The site on the NinX family phage protein sets carboxylates beside large aromatic rings, across a few strands and their connecting loops. A binder has to cover the rings without stripping water from acidic groups that it cannot pair with. All structures here are predictions, and each effect on binding is judged from the computed interface rather than measured.

Target sequence: MKIKTEDLLGIQLDCAAALAIGQKVDFDADTGCLWLEERDVWFTWSPSTEWAQCGPMMENLSISCYQSADPATGKLYHWVGVNELVSPGRRRGLVADNPRTAICRAVVFAKIGHEVDIPDELAEKEPA

Starting minibinder, 63 residues: SEEIERLRRQIEEIYRAAPGNPQVAFLYALYERMMAHPERVTPEKLERALRRMLSSMRYAAAQ

Here is the predicted structure of the unmutated complex.
């Protein structure tokens, strides 16, 4: 299933981030988690909610992250992630309600682009 | 199964020793949800999931 990078959230975004950086992950429907194995240790993969996994991607891909203010009110209202390694004409800020989501979207955009092909099992829950 | 019961005891022991560790607590909540309805998964899938959770909890608790 194809999803716009700007619309990625939660486990779909986490999966896309893994694809973007070449991290092999396994989706386990019974736990509802993405799993990875490293040196015989299992970890859940959730960089959109875990700074310990998000931070290294931000550093390795030179992602800038900042808050944006609503010009009308002056209040901060979203976060923006930007990959600084792309040429200026190809740079795009990826917005989100939290910094980790903005950073992860920027990672996916930098490595994959505007759309990501996500396994159908992660697309949504089956209707009741 | 004897292996599933062994894995459960080890998971519960780690949680009892480190309930304030956020990753341990997260994995324990996942474990509790799964064990509320263990019949919804095959014994093979249940054992695999418990092994992964135990591995992850051990690492988290040792940090």
């Amino acid at each position: 299933m194809k999803i716009k990078t700007e619309d990625l959230l939660g486990i779909q975004l986490d999966c896309a981030a893994a694809l973007a950086i070449g991290q092999k992950v396994d989706f386990d429907a019974d736990t509802g988690c993405l799993w990875l194995e490293e040196r015989d240790v299992w970890f859940t993969w959730s960089p959109s909610t875990e700074w310990a996994q998000c931070g290294p991607m931000m550093e390795n891909l030179s992602i800038s992250c900042y808050q944006s203010a609503d010009p009308a009110t002056g209040k901060l209202y979203h976060w923006v992630g930007v990959n600084e390694l792309v040429s200026p004409g190809r740079r795009r800020g990826l917005v989100a309600d939290n910094p980790r989501t903005a950073i992860c979207r920027a990672v996916v955009f930098a490595k994959i682009g505007h759309e990501v092909d996500i396994p159908d099992e992660l697309a949504e829950k089956e209707p009741a | 199964s004897e292996e599933i019961e062994r894995l459960r005891r080890q998971i519960e022991e780690i949680y009892r020793a480190a309930p304030g560790n956020p990753q341990v607590a997260f994995l324990y909540a996942l474990y509790e949800r799964m064990m509320a309805h263990p019949e919804r998964v095959t014994p093979e899938k249940l054992e695999r999931a418990l092994r992964r959770m135990l591995s992850s909890m051990r690492y988290a608790a040792a940090q």

On binder helix 2, Gln23 hydrogen-bonds to target Thr44, while Leu30 and Met34, with Val41 of the following loop, cover target Asp30, Thr31 and Cys33. On helix 3, Arg48 and Arg52 form salt bridges with target Asp28 and Asp26, and the stretch from Arg52 to Tyr59 meets target Trp35 and Val41 to Phe43. Each variant is made from, and compared with, the best design so far, called the template.

The first variant combines L30Y and M34N on helix 2 with S56F on helix 3, and is predicted to bind worse. The binder sits differently: Tyr30 leaves target Thr31 and Cys33 for target Val41, and Asn34 only grazes target Trp42. Phe56, lacking the hydroxyl that bonded to the Trp42 backbone, lies against target Arg39 and Val41. The new rings may not fit the original arrangement, though no single mutation can be blamed.

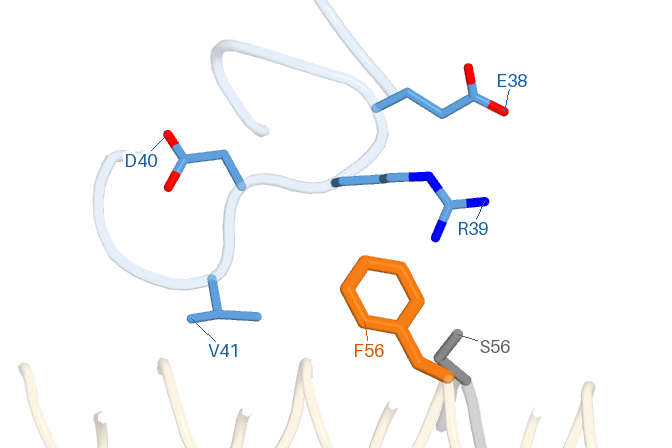
S56F near target Arg39 and Val41, with the old side chain gray, the new one orange and target residues blue. Here and below, any dashes link polar atoms that lie close in one sampled model; the description keeps to bonds found in a majority of the models.

With A49S, M53Q and S56Y, all on helix 3, the design ranks far lower. No reliable complex emerges. In the template, Ala49 skims target Asp28 and Thr31, and Met53 rests on target Trp35. A polar amide may cover that indole less well, and tyrosine probably cannot reproduce the short backbone bond of Ser56.

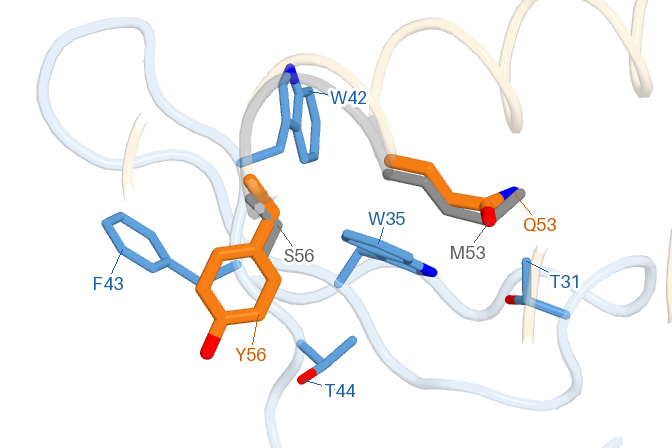
S56Y and M53Q with target Thr31, Trp35 and Trp42.

Q23R and L27K on helix 2, together with S56P, are predicted to impair binding severely. The binder's placement becomes uncertain. Gln23 had bonded to target Thr44, and Leu27 had lightly met target Trp35 and Thr44. Both become charged, while proline removes the Ser56 hydroxyl and may distort helix 3.

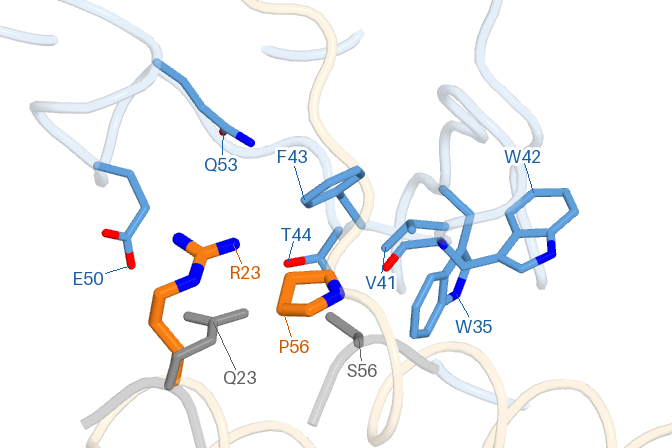
S56P and Q23R with target Trp35, Trp42, Thr44 and Glu50.

F26H, alone on helix 2, gives a much poorer predicted binder. Phe26 only brushes target Cys33 and Thr44, so its contacts do not explain why the variant cannot be placed reliably. Its nonpolar ring may support the binder's own packing better than imidazole does.

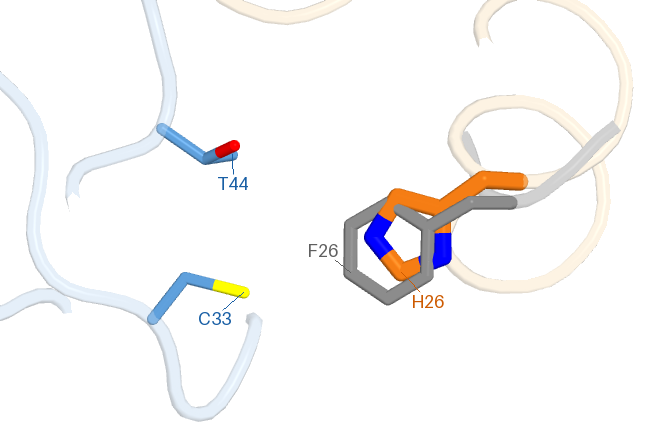
F26H beside target Cys33 and Thr44.

G20D, in a binder loop, leaves the ranking essentially unchanged. Neither residue keeps a contact with the target, and the starting design remains the template.

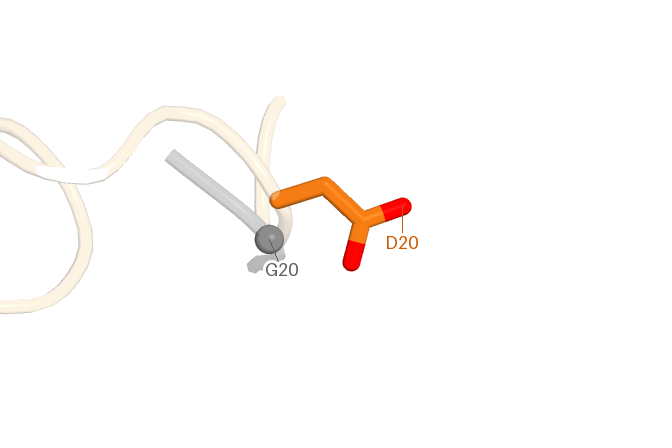
G20D, with no target residue close enough to be drawn.

K45S on helix 3 is predicted to improve binding. Lys45 hardly engaged target Asp30, whereas Ser45 hydrogen-bonds to it. A short hydroxyl may meet this carboxylate more readily than a long, mobile amine, despite the lost charge. Packing against target Thr31 also passes from binder Met34 to Met53. This variant becomes the template.

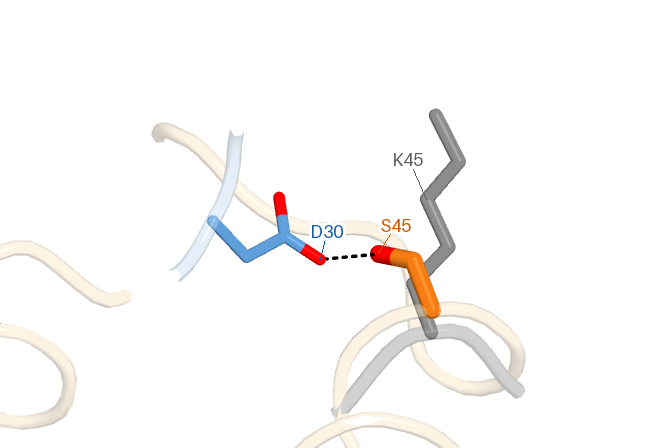
K45S beside target Asp30.

A variant carrying M34Y, the loop mutation R40K and M53L ranks far lower. It has no dependable docking position. In the template, Met34 lies against target Asp30, Arg40 just reaches it, and Met53 spans target Thr31 and Trp35. Flexible methionines may follow this surface better than a ring or a branched chain, but the effects cannot be separated.

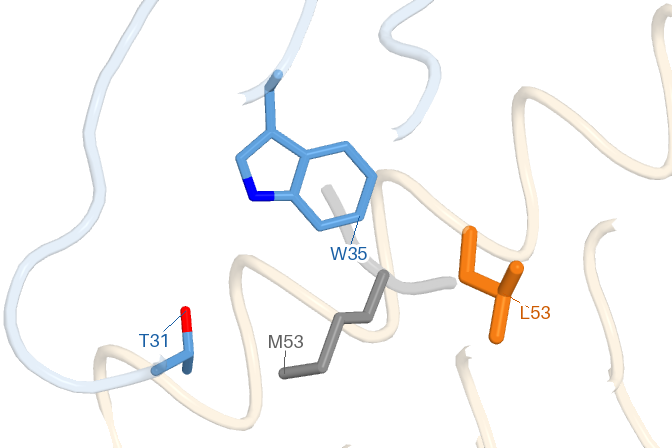
M53L with target Thr31 and Trp35.

Y59V, near the end of helix 3, is predicted to bind much worse. Tyr59 covers both Val41 and Phe43 of the target, while valine reaches only Val41. The lost ring contact with Phe43 is the likely cost.

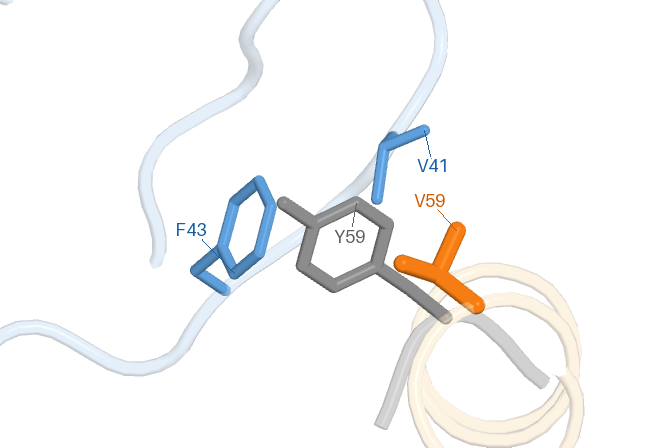
Y59V with target Val41 and Phe43.

Combining L27P, A49G and R52K makes a far poorer predicted binder. The model settles on no clear complex. Arg52 in this template pairs with target Asp26 and Asp28 and lies against Trp35 and Trp42, a role that lysine may fill poorly without a flat guanidinium. Proline and glycine could also destabilize their helices.

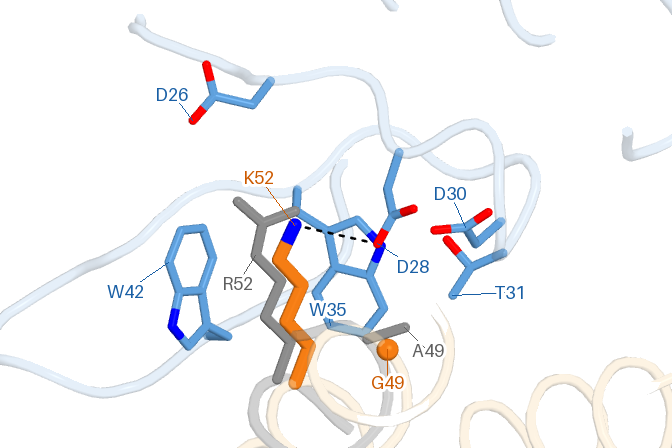
R52K and A49G with target Asp26, Asp28, Thr31, Trp35 and Trp42.

F26Q, S45N and A49R together rank far below the template. Their contacts cannot be read reliably. The variant gives up the Phe26 ring, which in this template rests on target Thr44, and the serine bonded to target Asp30. It also puts a long side chain where Ala49 skirts target Asp28, Asp30 and Thr31.

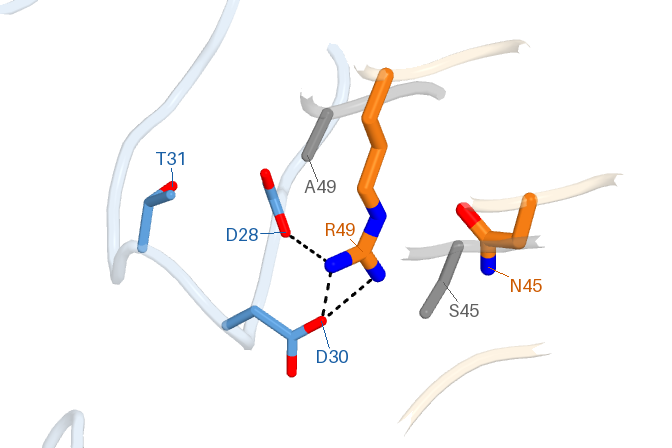
A49R and S45N with target Asp28, Asp30 and Thr31.

R52Y by itself is predicted to impair binding greatly. No trustworthy arrangement is found. Tyrosine could in principle lie on the target's tryptophans, but it cannot replace the salt bridges to Asp26 and Asp28, which suggests that a flat surface alone is insufficient.

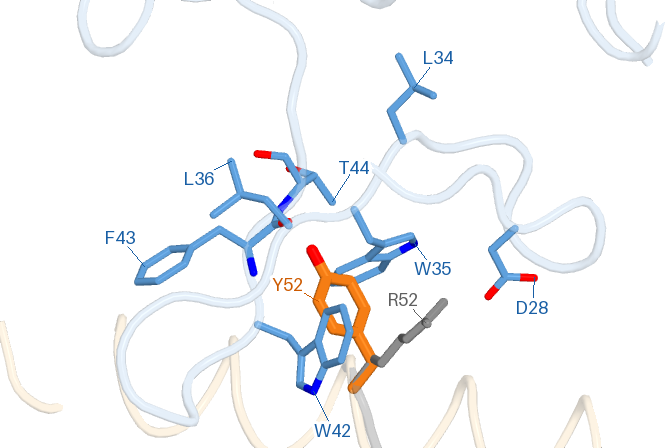
R52Y with target Asp28, Trp35 and Trp42.

The helix 3 mutation R48N ranks much lower. The complex is poorly defined, yet Arg48 holds no persistent target contact in this template, so contacts offer no explanation. Its charge may attract the acidic site from a distance, or asparagine may weaken the helix.

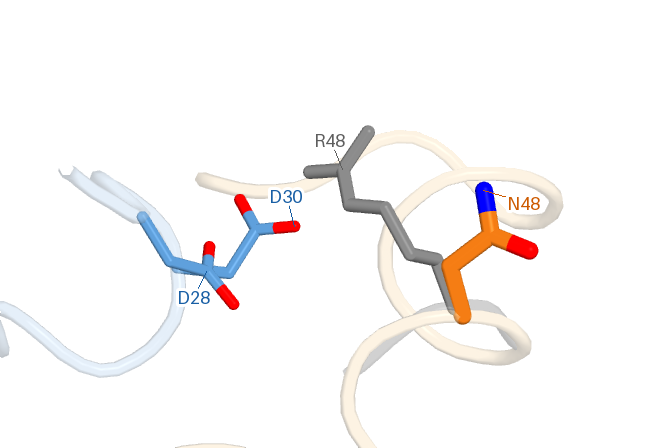
R48N near target Asp28 and Asp30.

A49R, now alone, is predicted to bind far worse. The binder has no well-defined position. Although target Asp28 and Asp30 are nearby, even alanine already grazes them and Thr31, so crowding probably outweighs any charge attraction.

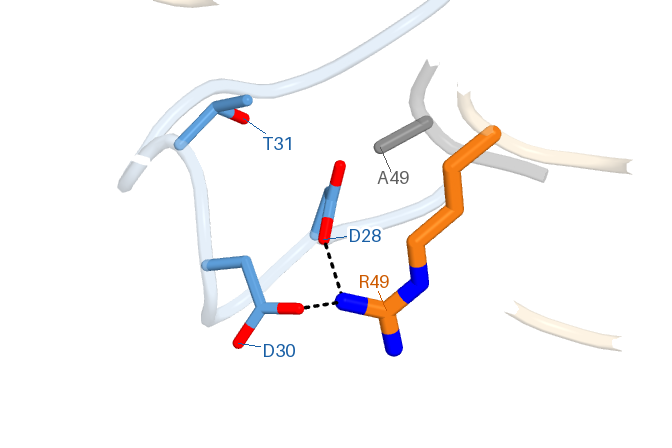
A49R with target Asp28, Asp30 and Thr31.

F26R, the loop mutation T42S and S56R yield a much poorer predicted binder. Its docking is unresolved. Binder Thr42 had no lasting contact, but Phe26 met target Thr44, and Ser56 sat against target Trp35 while bonding to the Trp42 backbone. Arginine may be too long or too polar for either spot.

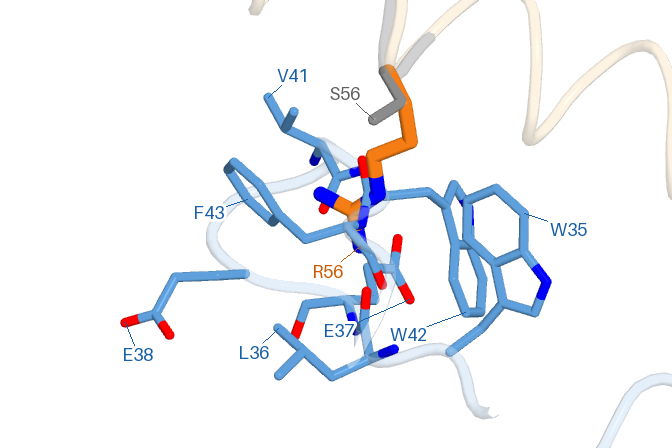
S56R with target Trp35, Val41 and Trp42.

Together, S45Q, R48Q and R52Y are predicted to impair binding heavily. No credible complex results, as with R52Y alone. That mutation could account for the drop, so little can be learned about either glutamine, including the one replacing the serine bonded to target Asp30.

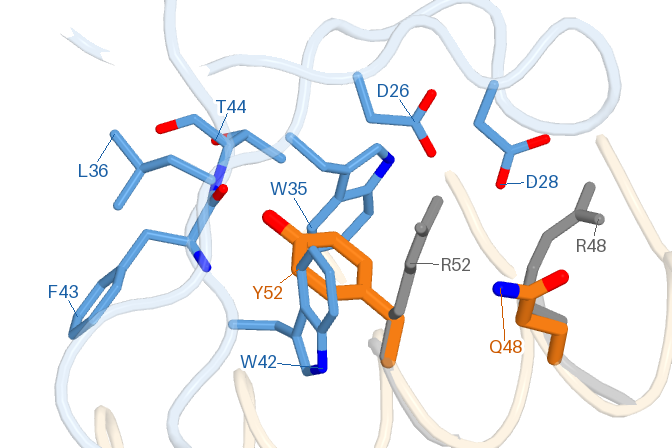
R52Y and R48Q with target Asp26, Asp28, Trp35 and Trp42.

L27I on helix 2 ranks higher. Like leucine, isoleucine makes only glancing contact with target Trp35 and Thr44, but binder Arg33 gains a hydrogen bond to the backbone of target Thr31. Branching closer to the main chain may subtly reseat the helix. The template now carries K45S and L27I.

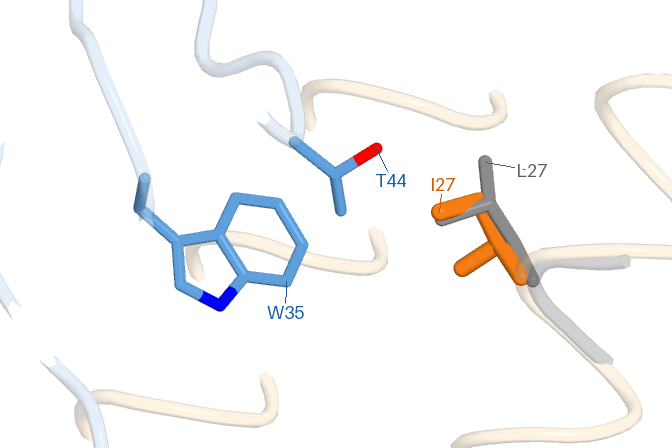
L27I with target Trp35 and Thr44.

R52W is predicted to bind much worse than this template. The model cannot place the binder with any certainty. Arg52 here pairs with target Asp26 and lies on Trp35 and Trp42. As with tyrosine, a neutral ring seems unable to stand in for a group that offers both charge and a flat face.

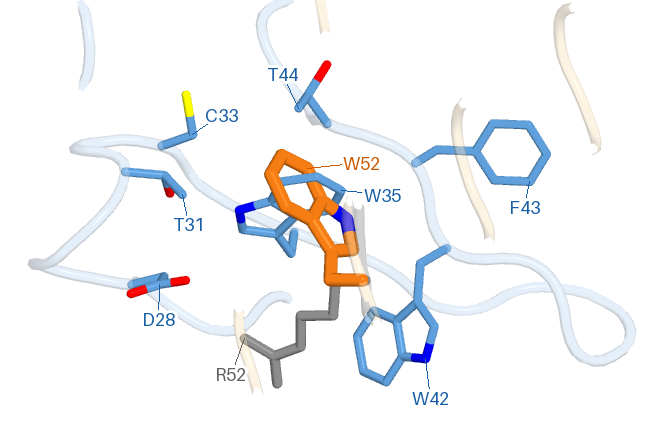
R52W with target Asp28, Trp35 and Trp42.

Q23K and L30I on helix 2, with V41Y in the binder loop, make a better predicted binder. Position 23 trades a faint contact with target Thr44 for one with Glu50, and position 30 shifts from target Cys33 to Thr31. Tyr41 rests on target Asp30, as valine did. Binder Arg33 adds a bond to the Asp30 backbone and Met34 regains Thr31, while Ser56 loses its bond to target Trp42. A closer fit around the target loop may outweigh that loss, though no one mutation can be credited. All three are kept.

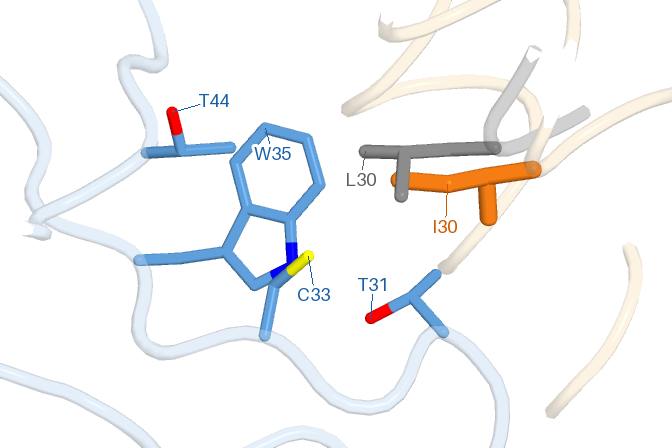
L30I with target Thr31, Cys33, Trp35 and Thr44.

This variant is the best overall, carrying Q23K, L27I, L30I, V41Y and K45S. It ranks far above the starting design, and its interface is predicted with confidence.

Final sequence: SEEIERLRRQIEEIYRAAPGNPKVAFIYAIYERMMAHPERYTPESLERALRRMLSSMRYAAAQ

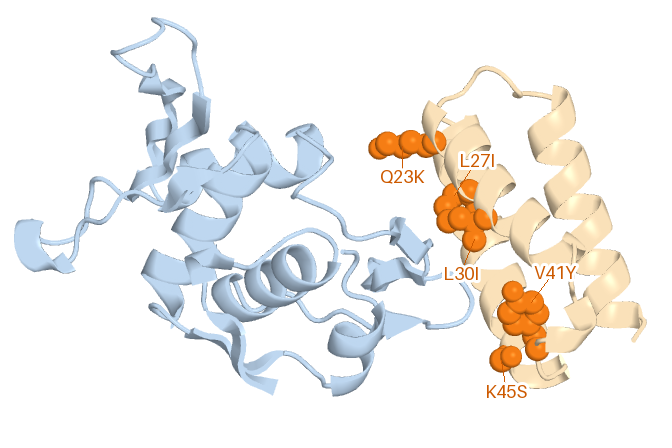
The final complex, with the target pale blue, the binder pale orange and side chains that differ from the start as orange spheres.

The predictions favor a binder that holds the target's aromatic strands and its acidic loop at once. On the strands, they favor arginine at binder position 52, pairing with target Asp26 and Asp28 while lying on Trp35 and Trp42, and an aromatic ring at 59 that reaches target Val41 and Phe43. Binder Met53 and the small Ser56 cover Trp35, and Ser55 bonds to the Trp42 backbone.

Around target Asp30 and Thr31, the favored arrangement has a short hydrogen-bond donor at binder position 45, backbone bonds from Arg33, and packing from Ile30, Met34 and Tyr41. Phe26, Ile27 and Arg48 of the binder are preferred over the alternatives tried, despite sparse contacts. The predictions argue against neutral rings at 52, valine at 59, histidine at 26 and a bulky arginine at 49. Large residues at 56 and prolines within the helices also look unfavorable, although they appear only alongside other mutations.